# Fitting a nanobody to the strands of a DUF4429 domain-containing protein

A site built largely from β-strands poses a mixed chemical problem: exposed backbone needs hydrogen-bond partners, nonpolar side chains need cover, and charged groups need water or a countercharge. A nanobody faced such a surface here, on a DUF4429 domain-containing protein.

Target sequence: MASATDLFLSGDHEHAKQLVHAALIAQGFEVSLTPTRGFHARRGSQALTVLFGGLAGGKFQITFLIEFMVTEQGLLVARISRNMTGGALKGGAIGAVKTSNAFDETVARLQETLMRDGAFVSRLDHQ

Starting nanobody: QVQLQESGGGLVQPGGSLRLSCAASGTISSKNDMGWYRQAPGKERELVASIAGGSSPLYAESVEGRFTISRDNVKNTLYLQMNSLKPEDTAMYYCRDITSGSWGQGTQVTVSS

All structures and effects below came from a predictive model, not measurement, and real binding may differ. Numbering is sequential along each chain and follows no antibody scheme.

At the start, the binder's CDR2 lay against target residues Met69 to Glu72. From its framework, Glu44, Leu47 and Glu64 rested on target Pro35, Met69 and Val70, respectively, while Glu61 formed a salt bridge with target Lys17, close to the like charge of target Glu14. Each step mutated the best design so far, called the reference.

## Step 1: G53D

Binder Gly53, in CDR2, had no stable contact with the target. G53D was predicted to make the binder neither tighter nor looser than the reference. The aspartate found no partner either, which probably explained the indifference, and it was not kept.

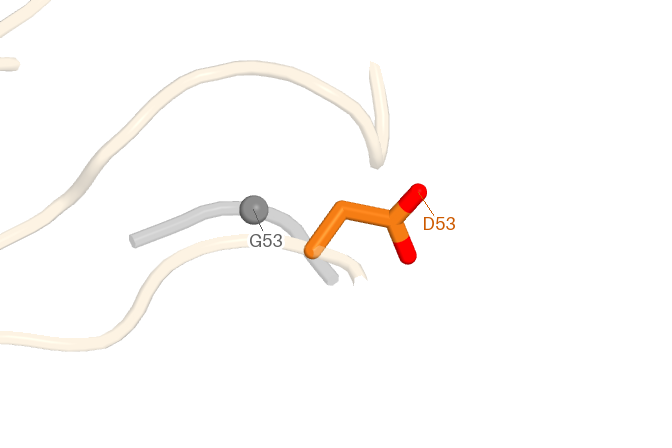
G53D, with the old residue gray and the new one orange; target residues, blue in close-ups, are too distant to appear. These views use one predicted model apiece and draw its polar contacts as dashes; only those that persist from model to model count as bonds in the text.

## Step 2: D33R+Y59V

Binder Asp33, in CDR1, grazed target His126. Tyr59, in CDR2, shared a backbone-to-backbone hydrogen bond with target Val70, and both leaned on and hydrogen-bonded to target Glu72. Owing to D33R+Y59V, the modelled complex weakened greatly, and the pair was dropped. The binder could not be placed reliably. Loss of the ring, or repulsion between Arg33 and target Arg79, may have contributed.

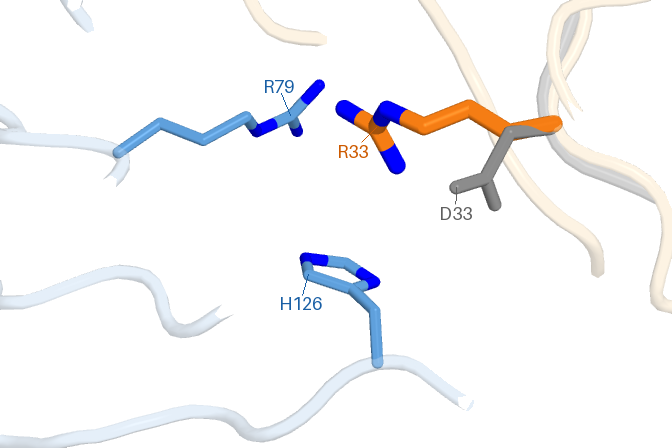
D33R beside target Arg79 and His126, overlaid on the reference pose.

## Step 3: S50T+Y59E

Binder Ser50, in CDR2, lightly brushed target Met69 and Arg79, while Tyr59 lay against target Glu72. The computed effect of S50T+Y59E was strongly unfavorable, so the reference stood. No dependable arrangement emerged. A carboxylate beside Glu72 plausibly brought repulsion, although the threonine's share could not be separated.

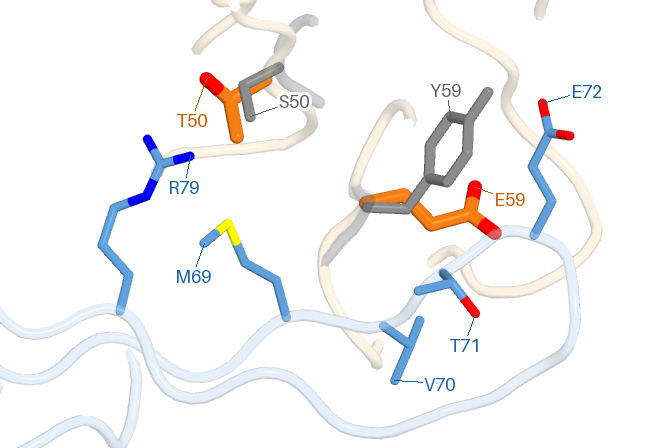
Y59E and S50T with target Met69, Val70, Glu72 and Arg79.

## Step 4: P57M+Y59S

Binder Pro57 and Tyr59 both sat against target Glu72. With P57M+Y59S, the binder appeared in the model to hold far less tightly, and both mutations were discarded. Its placement became uncertain, perhaps because CDR2 lost a rigid proline and a broad ring at once.

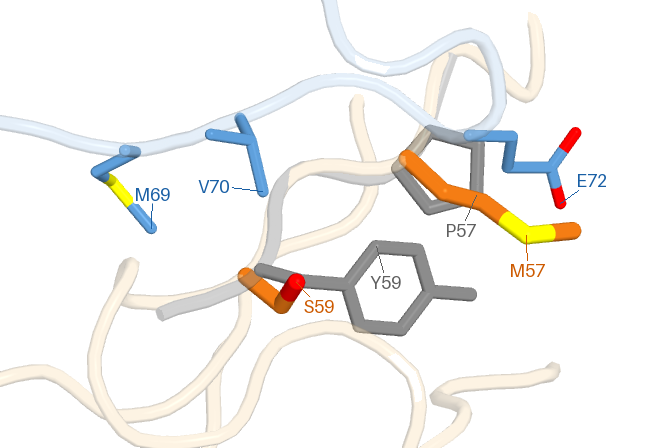
Y59S and P57M near target Met69, Val70 and Glu72.

## Step 5: S50I+Y59N

Binder Ser50 had only just reached target Met69 and Arg79, whereas Tyr59 engaged target Val70 and Glu72. S50I+Y59N was expected to impair binding severely and was not retained. New contacts could not be trusted. Asparagine can form hydrogen bonds but may have lacked the ring's packing surface, and isoleucine offered nothing to arginine's charge.

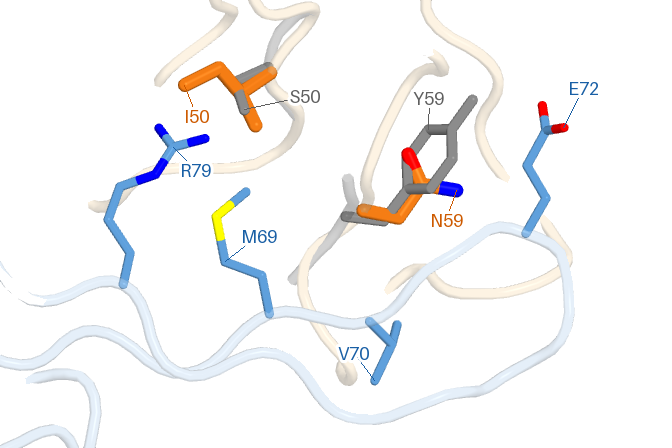
Y59N and S50I on the reference pose, with target Met69, Val70, Glu72 and Arg79.

## Step 6: D33N+S50F+P57S+L58I

Binder Leu58, in CDR2, nestled among target Met69, Thr71 and Val77. Pro57 met target Glu72, while Asp33 and Ser50 made only glancing contacts. The combination was predicted to be highly unfavorable for binding and was rejected. It yielded no credible docking even with Tyr59 intact. Crowding by phenylalanine or isoleucine's different branching were possible causes, neither isolated.

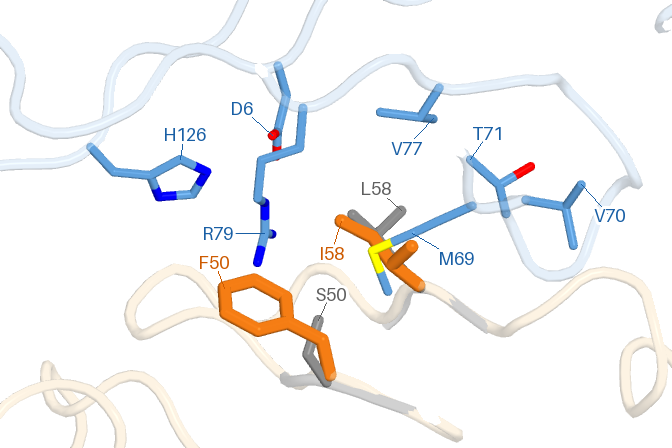
L58I and S50F superposed on the reference pose, near target Met69, Thr71, Val77 and Arg79.

## Step 7: S50N+P57I+L58V+Y59R

Binder residues 57 to 59 covered target Met69 to Glu72 and Val77, with Ser50 at the margin. These mutations likely made a much looser binder, according to the prediction, and the starting design remained the reference. No clear binding mode survived, conceivably because the whole contacting stretch changed shape together.

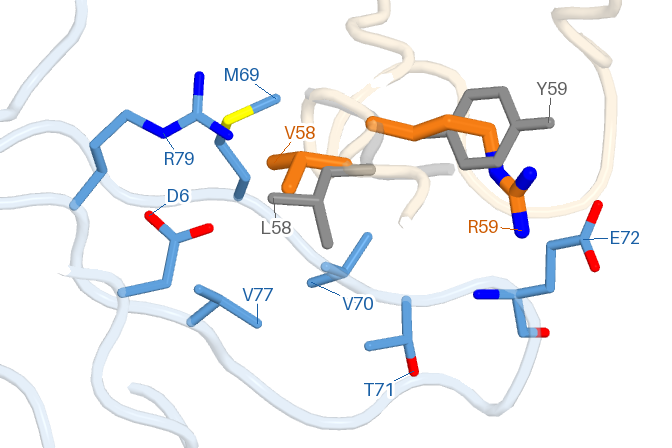
L58V and Y59R on the reference pose, facing target Met69, Thr71, Glu72 and Val77.

## Step 8: S55A+Y59F

Binder Ser55, in CDR2, skimmed target Leu124, and Tyr59 hydrogen-bonded to target Val70 and Glu72. Owing to S55A+Y59F, the predicted complex strengthened, and this became the reference.

Ala55 still only skimmed Leu124. Phe59 kept the backbone bond to Val70 and the packing against Glu72, but lost the hydrogen bond to Glu72. The hydroxyl therefore seemed dispensable, perhaps because water competes well for exposed polar groups. Either mutation could have supplied the gain.

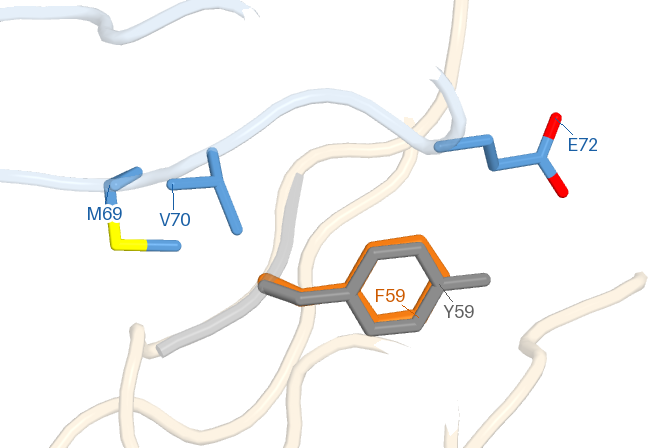
Y59F alongside target Met69, Val70 and Glu72.

## Step 9: D33G+F59L

In the new reference, binder Asp33 hydrogen-bonded to target His126, and Phe59 lay against target Glu72. The computed effect of D33G+F59L was a large loss of binding, so neither was adopted. The geometry was unresolved. Leucine may have been a poor substitute for a flat ring, but glycine also removed a hydrogen-bonding side chain.

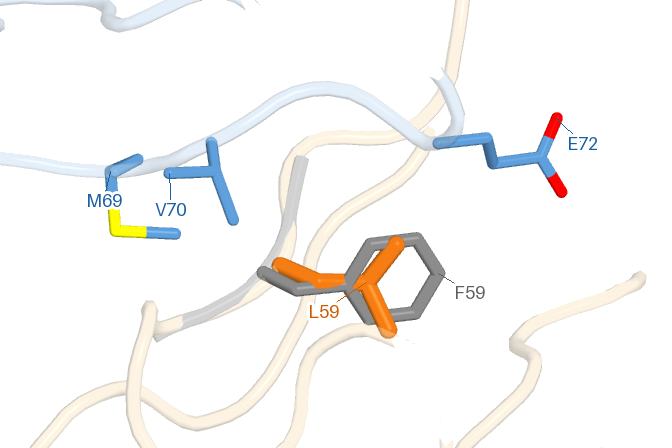
F59L overlaid on the reference pose, with target Met69, Val70 and Glu72.

## Step 10: A52M+L58K+F59D+T99S

Binder Leu58 and Phe59 held the target strand around Val70. Ala52, in CDR2, grazed target His126, and Thr99, in CDR3, had no lasting contact. With these mutations, the binder was modelled to bind far less tightly, leaving the reference unchanged. No reliable complex formed. Lysine on a largely nonpolar patch and aspartate near target Glu72 were the likeliest liabilities.

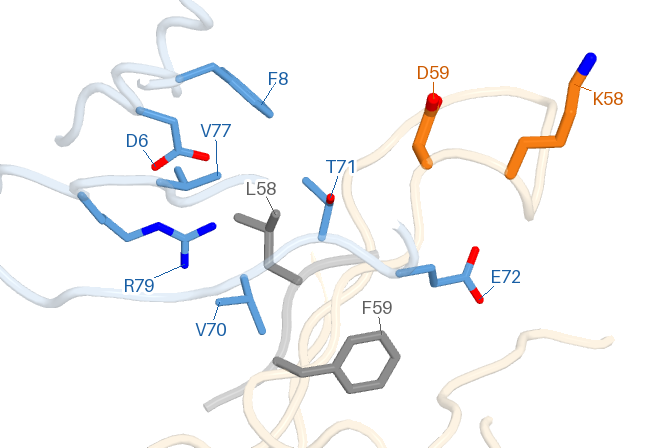
L58K and F59D on the reference pose, near target Val70, Thr71, Glu72 and Val77.

## Step 11: D33Y

Binder Asp33 had the hydrogen bond to target His126. D33Y was predicted to impair binding sharply and was set aside. Although the variant had no convincing placement, this lone mutation showed that position 33 was sensitive, presumably to added bulk, loss of the carboxylate, or both.

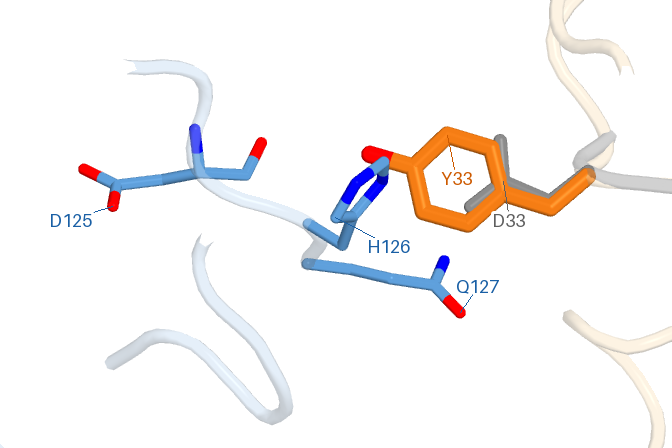
D33Y superposed on the reference pose, beside target Asp125, His126 and Gln127.

## Step 12: S50D

Binder Ser50 made only marginal contact with target Met69 and Arg79. S50D was favorable for predicted binding and joined the reference. Asp50 formed a salt bridge with Arg79, the probable source of the gain. The threonine, isoleucine, phenylalanine and asparagine tried earlier offered no countercharge, though all had come with other mutations.

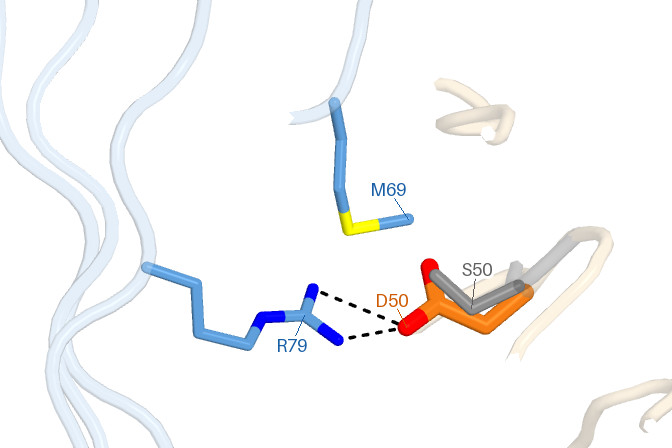
S50D with target Met69 and Arg79.

## Step 13: A52H

Binder Ala52 scarcely reached target His126. A52H left the modelled binder about as tight as the reference, and alanine stayed. His52 packed against and hydrogen-bonded to both target Arg79 and His126, so the contacts did not explain the flat result. The cost of stripping water from these polar groups may have offset them.

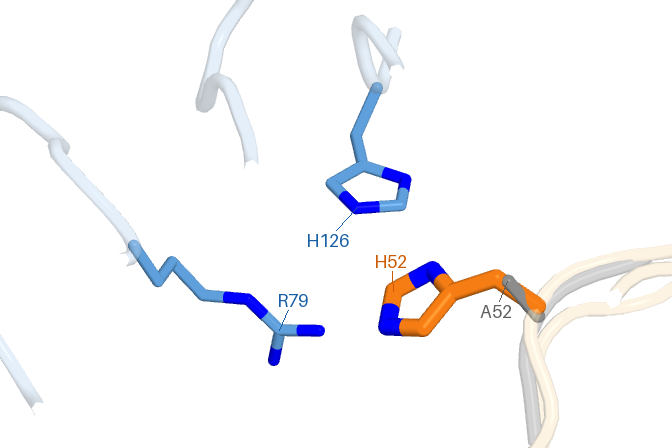
A52H next to target Arg79 and His126.

## Step 14: L58Y

Binder Leu58 occupied the patch formed by target Met69, Thr71 and Val77. Owing to L58Y alone, the computed complex weakened drastically, and leucine was kept. The variant found no well-defined position, suggesting that the patch could not accommodate a longer, rigid side chain with a polar tip.

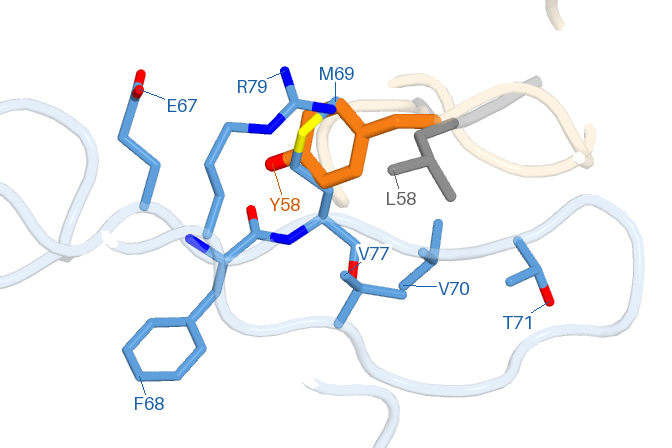
L58Y on the reference pose, among target Met69, Thr71 and Val77.

## Step 15: S30K+A52M+G53D+T99D

Binder Ala52 brushed target His126, while Ser30 (CDR1), Gly53 and Thr99 had no persistent partners. The predicted effect of the set was favorable, and it became the reference.

Met52 settled against His126, and the other new residues still had no stable contact. Elsewhere, binder Pro57 lost its packing on target Glu72, and binder Glu61 again approached target Glu14. Flexible methionine covering the histidine ring was a plausible benefit, but it was never isolated and had not rescued step 10. Longer-range charge effects also remained possible.

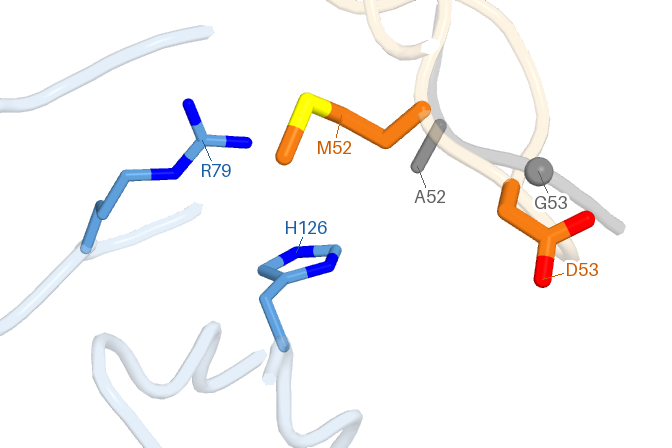
A52M and G53D with target Arg79 and His126.

## Step 16: D50E+F59T

Binder Asp50 paired with target Arg79, and Phe59 engaged target Val70 and Glu72. D50E+F59T was very unfavorable for computed binding and was not carried forward.

Glu50 kept the salt bridge, Thr59 kept the backbone bond, and binder Pro57 regained contact with Glu72. Position 59, however, no longer packed against Glu72. That pointed to the missing ring, although the longer acid might also have carried a cost.

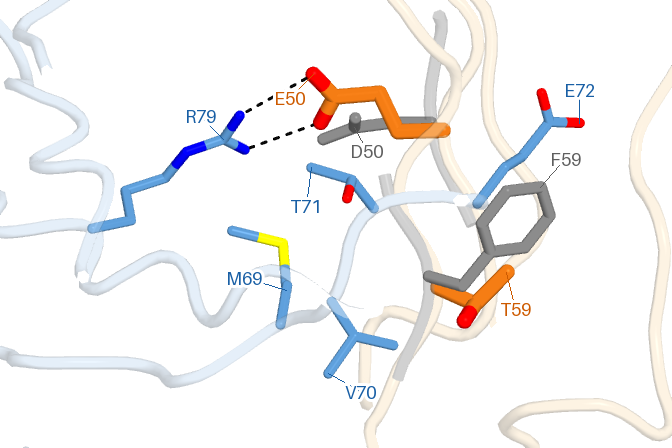
F59T and D50E near target Val70, Glu72 and Arg79.

## What this target wants from a binder

The best design came from step 15 and carried S30K+S50D+A52M+G53D+S55A+Y59F+T99D. It was predicted to bind far better than the start, with a confidently modelled interface.

Final nanobody: QVQLQESGGGLVQPGGSLRLSCAASGTISKKNDMGWYRQAPGKERELVADIMDGASPLFAESVEGRFTISRDNVKNTLYLQMNSLKPEDTAMYYCRDIDSGSWGQGTQVTVSS

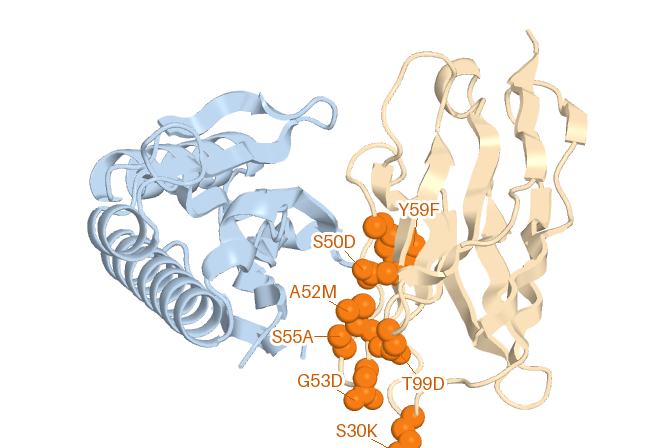
The final complex, with the target pale blue, the binder pale orange and side chains changed from the start as orange spheres.

The predictions favored an interface carried by CDR2. On the binder, that meant leucine at 58 against target Met69, Thr71 and Val77, an aromatic ring at 59 against target Glu72 with its backbone bonded to target Val70, and aspartate at 50 facing target Arg79. Methionine at 52, over target His126, had more tentative support. Binder framework residues Glu44, Glu46, Leu47, Glu61 and Glu64 added contacts but were never varied.

The predictions disfavored tyrosine at binder positions 33 and 58, and every combination that altered either position also fared badly. So did every nonaromatic replacement at 59, although each came with other mutations. Overall, they favored preserving the leucine and its neighboring ring, then adding a complementary charge beside them.